# Changing a minibinder against a YCII-related protein

The target is a bacterial YCII-related domain-containing protein.

Target sequence: MKYMLLINSPATPQDEPDPEAASFEEWVTYDKSVRESGVHVSGHSLADLTTATVVRVNASGERAVTDGPFAETREVLGGYYVIDVPDLDVALDWAARCPGARGRGSVVVRPIADFD

Starting binder sequence: SLEYVSPYVYIMALNAHFMQNYGAKGAEESLDEFYDTIMEYVKMREYTEKEKKLIESMKKSYEKMKKEIRAR

Structure prediction before any mutation:
Amino acid sequence: MKYMLLINSPATPQDEPDPEAASFEEWVTYDKSVRESGVHVSGHSLADLTTATVVRVNASGERAVTDGPFAETREVLGGYYVIDVPDLDVALDWAARCPGARGRGSVVVRPIADFD
Amino acid sequence: SLEYVSPYVYIMALNAHFMQNYGAKGAEESLDEFYDTIMEYVKMREYTEKEKKLIESMKKSYEKMKKEIRAR
């Protein structure tokens, strides 16, 4: 069963360092372990949040384009993995190991719709 | 290490570090140290043209992040 691991960070600046933030080496170790375990289906990183653009279209079809989602959301998607695992318990295990789940970050786990 | 490391993990880790520490005292020094560690891994192997573009995008993002920290 396939699950998407949506890796989120806080949308707004924090006044203090995150003492639980993962090291870069922990990110490397996780990425390697996902790939080498055979569960990896796909994964991408998004560019940094300063590159985000929001588009809205009103009822009359008028387009509004604004920079960044900082003012509109509490969390921002930084990247994702898609994994193929036996069940949700295994998917949650992979999410908990993800460095993005530590400190002020979070990982949202969603099953990918499969109607067959 | 000569093991494969995906360039998107560089960007993902950099973004997460920035967003988790951005407003804190010493954020620029912390970002610089984190970036230097990434660049050690970048130097360990050869990249495809697509991967090189991802790495260049990451370098641009790093410079923007520093500007954001300094602007606070």

All structures and binding outcomes here come from computational prediction rather than measurement.

## Trial 1: F34K/R72G

Problem: The template, meaning the best design so far, is initially the starting binder. What follows from F34K in its second helix and R72G at its C-terminus?

Solution: The pair is predicted to impair binding, so the template stays. Binder Phe34 originally rests against target Ser23 and Phe24, and binder Arg72 against target Pro13. The variant cannot be placed reliably. Losing an aromatic partner for target Phe24 may matter, but either change could be responsible.

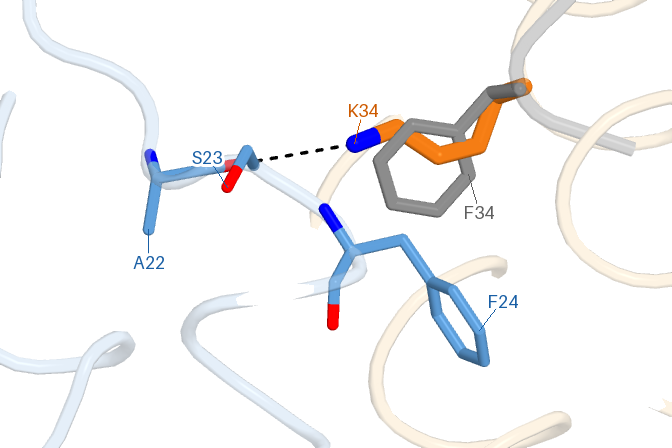
F34K beside target Ala22, Ser23 and Phe24, with the old side chain gray, the new one orange and target residues blue. The close-ups each come from a single predicted structure, whose polar contacts are dashed; the description keeps to bonds found in a majority of the models.

## Trial 2: I38D

Problem: How does I38D, in the binder's second helix, compare with the template?

Solution: It is computed to be unfavorable and is dropped. Binder Ile38 lies against target Phe24, whereas the aspartate variant has no dependable binding position. A charged carboxylate is probably a poor substitute for hydrocarbon beside that ring.

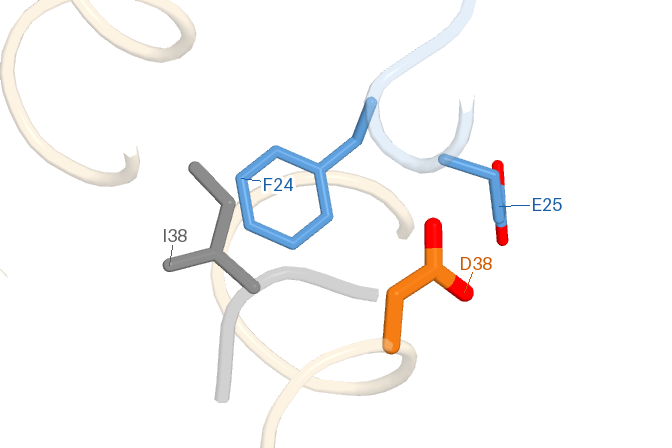
I38D overlaid on the template's pose, near target Phe24 and Glu25.

## Trial 3: A13M/R72D

Problem: What happens when A13M in the first helix accompanies R72D at the C-terminus?

Solution: The combination is expected to hurt binding badly and is discarded. Binder Ala13 sits against target Phe24 and Trp27, while binder Arg72 meets target Pro13. The new contacts are uncertain. Methionine may be too large to fit beside the rings, although the terminal charge reversal could also contribute.

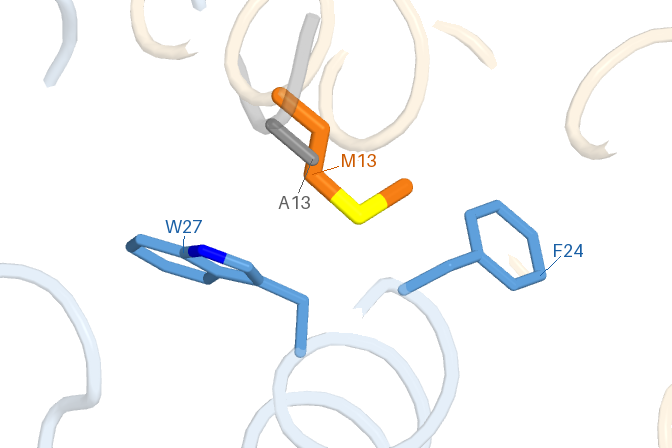
A13M with target Phe24 and Trp27.

## Trial 4: N15A/M19D/Y41E

Problem: N15A and M19D alter the first helix, and Y41E the second. What is their joint effect?

Solution: They are predicted to impair binding and are not kept. In the template, binder Asn15 hydrogen-bonds to the backbone of target Leu46. Binder Met19 contacts target Ser9, Ala11, Leu49 and Phe70, and binder Tyr41 covers target Phe24 and Val28. No reliable complex emerges for the variant. Removing a hydrogen-bonding group and bringing acids to largely nonpolar surfaces are both plausible costs.

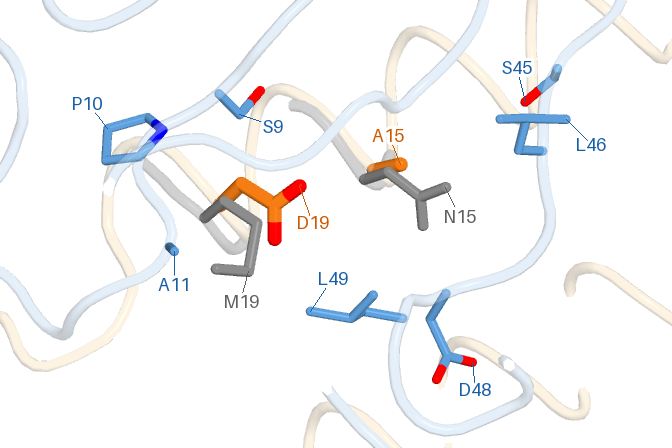
M19D and N15A near target Ser9, Ala11, Leu46 and Leu49.

## Trial 5: Y4S

Problem: What does Y4S do in the binder's N-terminal loop?

Solution: This change is computed to be favorable and enters the template. Binder Tyr4 only grazes target Arg35, whereas serine hydrogen-bonds to target Glu36. Binder Val5 also gains contact with target Lys32. The shorter side chain may let the loop settle against this target helix.

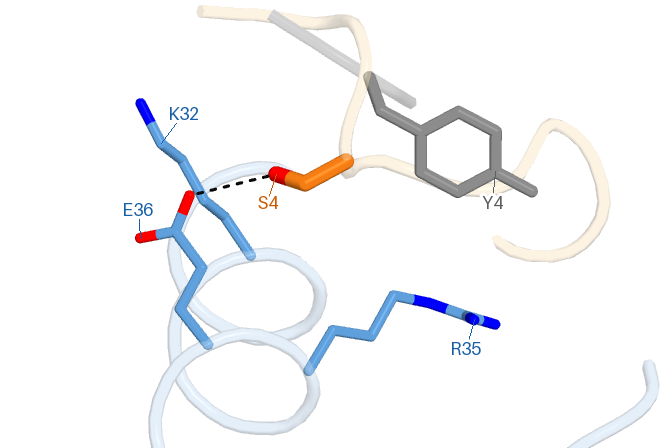
Y4S with target Lys32, Arg35 and Glu36.

## Trial 6: V5A/V9A/M12A

Problem: How does the template respond to V5A in the N-terminal loop plus V9A and M12A in the first helix?

Solution: Binding is predicted to be greatly impaired, and the template stands. Binder Val5 touches target Val28 and Lys32, and binder Val9 touches target Trp27 and Asp31. Binder Met12 nestles among target Trp27, Ser45, Gly79 and Tyr81. With all three shortened, the binder has no trustworthy placement. Lost nonpolar packing is a likely cause, but each change's share is unknown.

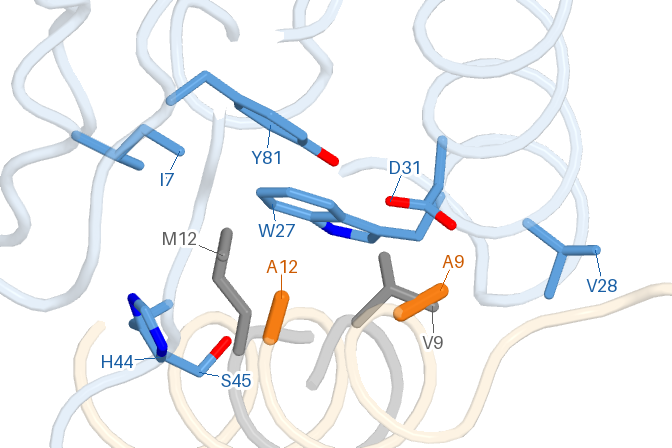
M12A and V9A near target Trp27, Asp31, Ser45 and Tyr81.

## Trial 7: M12D/Y41H

Problem: What comes of pairing M12D in the first helix with Y41H in the second?

Solution: The pair is computed to be strongly unfavorable and is set aside. Binder Met12 ordinarily fills the site by target Trp27 and Tyr81, while binder Tyr41 leans on target Phe24, Glu25 and Val28. The variant's arrangement is unresolved. Burying aspartate among aromatic residues would probably be costly, and histidine may add to the loss.

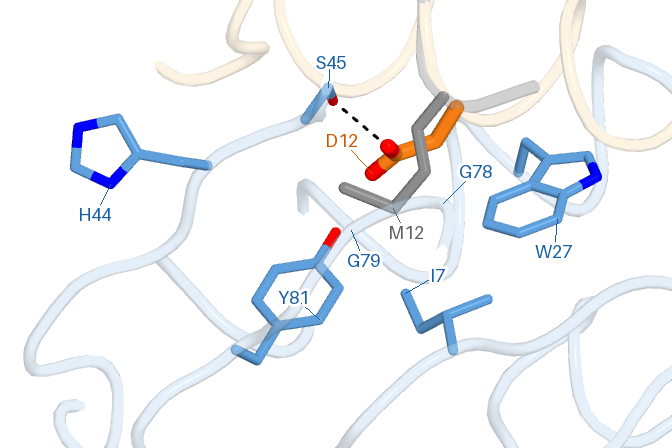
M12D among target Ile7, Trp27, Ser45 and Tyr81.

## Trial 8: T37V

Problem: T37V swaps a hydroxyl for a methyl group in the second helix. What results?

Solution: Predicted binding is about the same, so threonine stays. Either binder residue contacts target Phe24, suggesting that the hydroxyl matters little here. Elsewhere, binder Gln20 loses its hydrogen bond to the backbone of target Arg102, with no evident net cost.

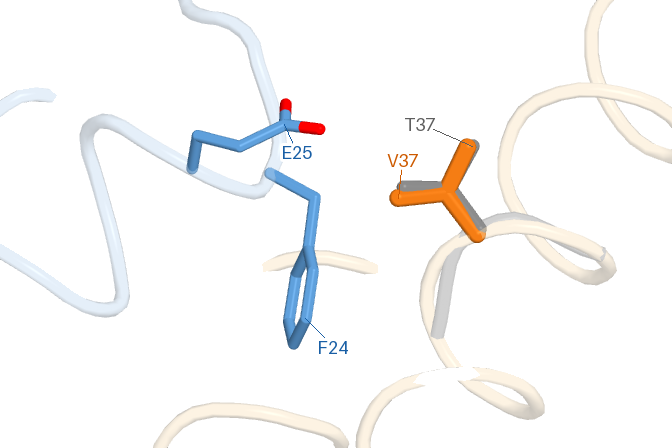
T37V beside target Phe24 and Glu25.

## Trial 9: V5E/Y22F/G23N

Problem: V5E precedes the first helix, and Y22F and G23N follow it. How do these loop changes fare?

Solution: Together they are expected to hurt binding severely, and none is retained. Binder Val5 fits against target Val28 and Lys32, but glutamate merely brushes target Val28 and Asp31. Binder Ser4, Ser6 and Gln20 lose hydrogen bonds to target Glu36, Asp31 and Arg102, respectively.

Binder Tyr22 lies on target Thr12 and Pro13, whereas phenylalanine scarcely reaches the proline. Binder Asn23 engages more than the glycine it replaces, contacting target Pro13 and forming a backbone hydrogen bond with target Gln14. The losses apparently outweigh that gain.

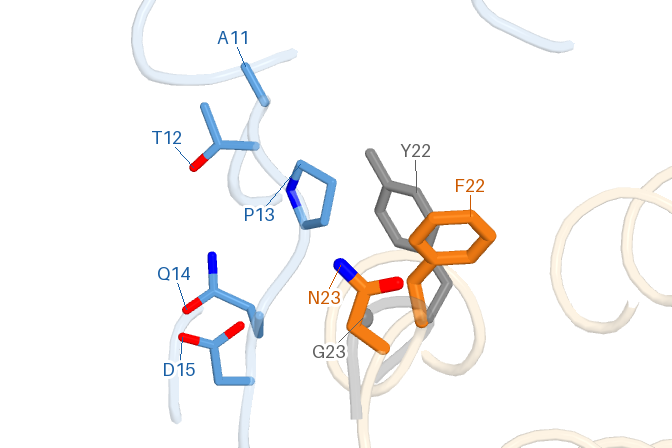
G23N and Y22F along target Thr12, Pro13, Gln14 and Asp15.

## Trial 10: S1D/M19E

Problem: What is the effect of S1D at the N-terminus with M19E in the first helix?

Solution: The result is computed to be highly unfavorable, leaving the template unchanged. At binder position 1, a backbone hydrogen bond to target Lys32 gives way to a salt bridge. Binder Glu19 keeps methionine's contact with target Ser9 and hydrogen-bonds to it, but loses target Ala11. Binder Ser6 gains a hydrogen bond to target Arg35, while binder Gln20 loses its bond to target Arg102. These contacts do not explain so large a drop, though stripping water from the new glutamate might contribute.

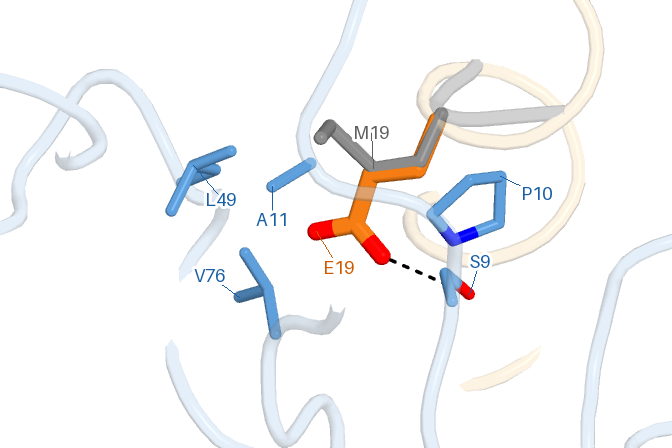
M19E near target Ser9, Ala11, Leu49 and Val76.

## Trial 11: I11V

Problem: I11V trims a side chain in the first helix. How does the design fare?

Solution: The change is computed to be roughly neutral, and the template keeps isoleucine. Both binder residues rest against target Ser45, so the extra carbon seems dispensable.

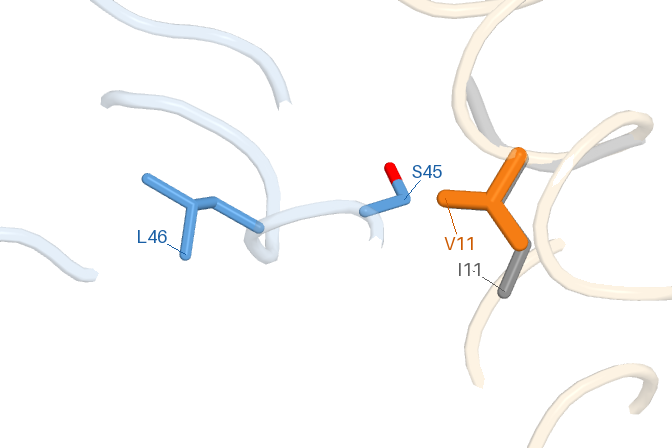
I11V with target Ser45 and Leu46.

## Trial 12: A13V/I38L

Problem: What follows from A13V in the first helix and I38L in the second?

Solution: They are predicted to impair binding sharply and are dropped. Binder Ala13 and Ile38 both adjoin target Phe24, and the alanine also meets target Trp27. The variant has no convincing bound arrangement. Both replacements are nonpolar, which points to shape as the difficulty. Crowding at binder position 13 would also fit trial 3, though neither trial isolates it.

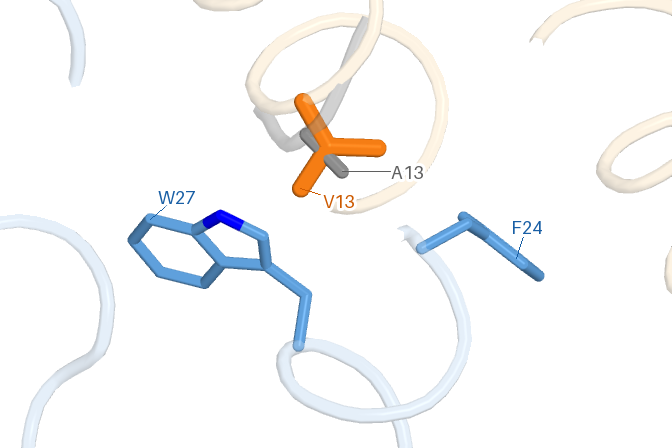
A13V beside target Phe24 and Trp27.

## Trial 13: Y22R

Problem: What does Y22R do in the loop after the first helix?

Solution: It is expected to help binding and is carried forward. Binder Tyr22 contacts target Thr12 and Pro13; arginine keeps the proline contact and hydrogen-bonds to the backbone of target Ala11. Its long, hydrogen-donating side chain plausibly suits an exposed loop carbonyl.

Nearby, binder Asn15 gains a hydrogen bond to target Ser45, and binder Met19 trades target Ala11 for Val76. Binder Gln20 loses its bond to target Arg102.

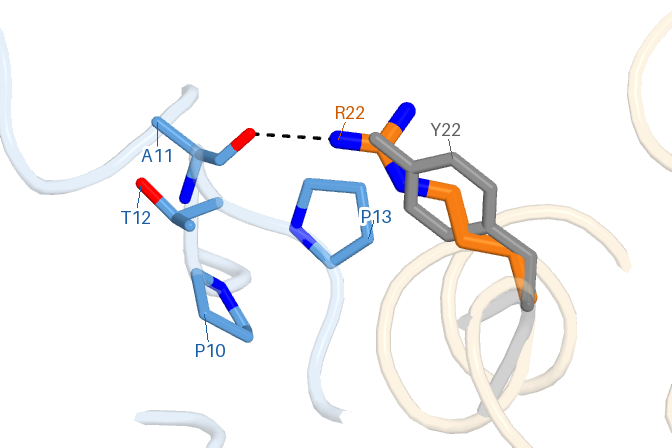
Y22R alongside target Pro10, Ala11, Thr12 and Pro13.

## Trial 14: M12F

Problem: M12F puts an aromatic ring on the first helix. How does it compare?

Solution: Phenylalanine is computed to be unfavorable, so methionine remains. Binder Met12 contacts target Trp27, His44, Ser45 and Tyr81. The ring keeps target Trp27 and Ser45 but exchanges the others for target Ile7, Gly78 and Gly79. Meanwhile, binder Val5 loses contact with target Asp31, and binder Tyr8 with target Ser45. A rigid ring may disturb the helix's seating where flexible methionine adapts.

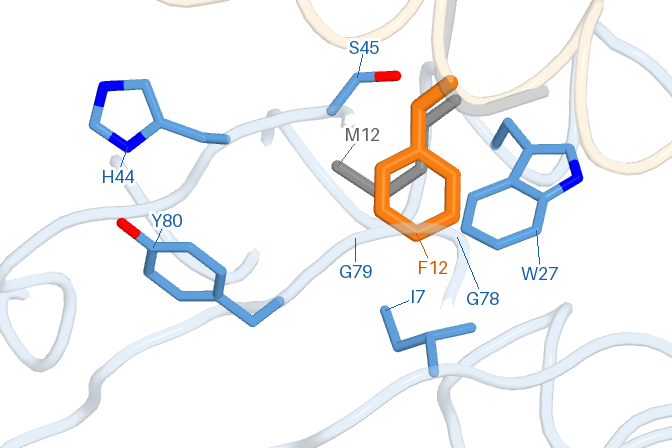
M12F among target Ile7, Trp27, Ser45, Gly78 and Gly79.

## Trial 15: A16S/Q20R

Problem: What happens with A16S and Q20R, both in the first helix?

Solution: The pair is predicted to improve binding and joins the template. Binder Ser16 touches target Trp27, as alanine does. Binder Arg20 retains glutamine's backbone hydrogen bond to target Arg104. It adds packing against target Pro10 and Asp18, a salt bridge and backbone hydrogen bond with that aspartate, and hydrogen bonds to the backbones of target Gly100 and Arg102. This network could explain the gain, although the two changes are not separated here.

Elsewhere, binder Ser61 gains a hydrogen bond to target Asp48, binder Asn15 loses its bond to target Ser45, and binder Arg72 leaves target Pro13.

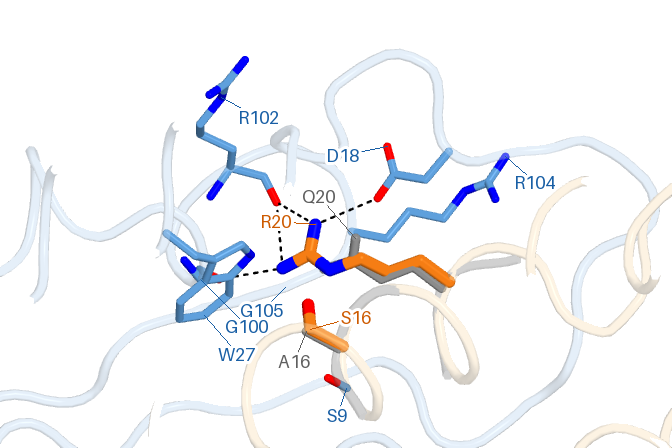
Q20R and A16S with target Asp18, Trp27, Gly100, Arg102 and Arg104.

## Trial 16: V9A/N21F/K50E

Problem: How do V9A and N21F in the first helix fare alongside K50E in the third?

Solution: The set is expected to help binding, and the template takes all three. Binder Ala9 keeps valine's contact with target Asp31 but loses target Trp27. Binder Phe21 gives up asparagine's hydrogen bond to the backbone of target Asp18, stays against target Pro17 and reaches target Ala21. Binder position 50 makes no lasting target contact before or after.

Binder Lys64 gains a salt bridge to target Asp48, and binder Arg72 returns to target Pro13. Binder Arg20 and Ser61 lose hydrogen bonds to target Arg104 and Asp48, respectively, and binder Phe34 leaves target Ser23. The new ring may suit its nonpolar neighbors, but no single change can be credited.

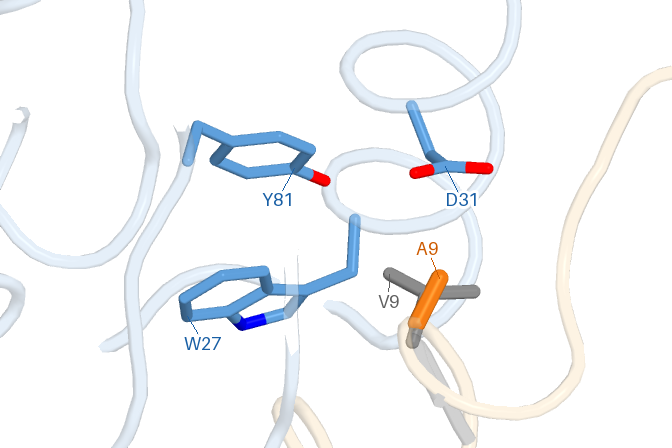
V9A near target Trp27, Asp31 and Tyr81.

## Trial 17: R20Q

Problem: R20Q restores the starting glutamine in the first helix. What is the effect?

Solution: The reversal is predicted to impair binding, so arginine stays. Binder Gln20 only skims the site, losing arginine's salt bridge to target Asp18 and hydrogen bonds to the backbones of target Asp18, Gly100 and Arg102. Because binder Ser16 remains, this trial isolates arginine's contribution, which probably comes from its reach and charge.

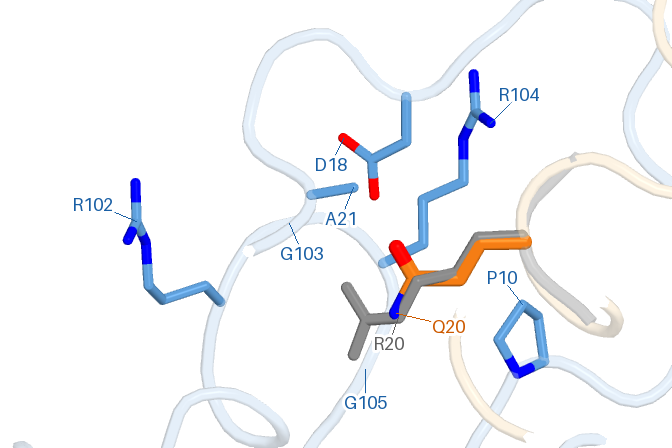
R20Q near target Pro10, Asp18, Arg102 and Arg104.

## The final design: Y4S/V9A/A16S/Q20R/N21F/Y22R/K50E

The template from trial 16 is the best overall. It is predicted to bind far better than the starting binder, with a confidently modelled interface.

Final binder sequence: SLESVSPYAYIMALNSHFMRFRGAKGAEESLDEFYDTIMEYVKMREYTEEEKKLIESMKKSYEKMKKEIRAR

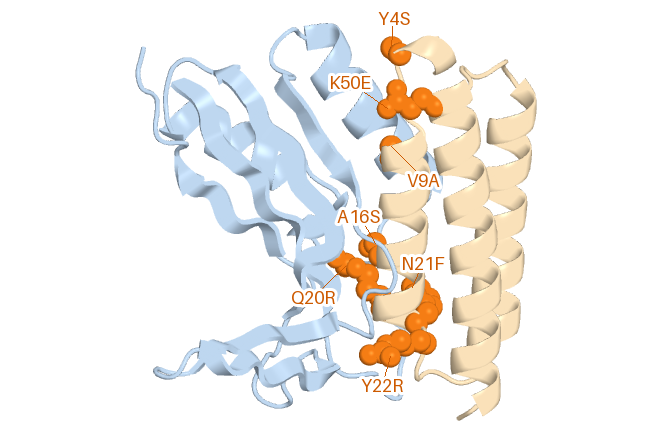
The final complex, with the target pale blue, the binder pale orange and side chains that differ from the start as orange spheres.

## What this target wants from a binder

The predictions favor a closely fitted, largely nonpolar core. Binder Tyr10, Ala13, Phe34, Ile38 and Tyr41 surround target Phe24, while flexible binder Met12 lies by target Trp27 and Tyr81. There is some latitude: valine is tolerated at binder position 11 or 37, as is alanine at position 9 in the final combination.

Around that core, they favor side chains that reach specific polar partners: binder Ser4 for target Glu36, binder Arg20 for target Asp18 and nearby backbone groups, and binder Arg22 for the backbone of target Ala11. Binder Ser16 and Phe21 have support only in combination with other changes.

The predictions disfavor aspartate at binder position 38, phenylalanine at 12 and a return to glutamine at 20. Less directly, the combined changes argue against enlarging binder Ala13, shortening binder Met12, replacing binder Phe34 or Tyr41 with more polar residues, and placing acids at binder positions 5, 12 or 19.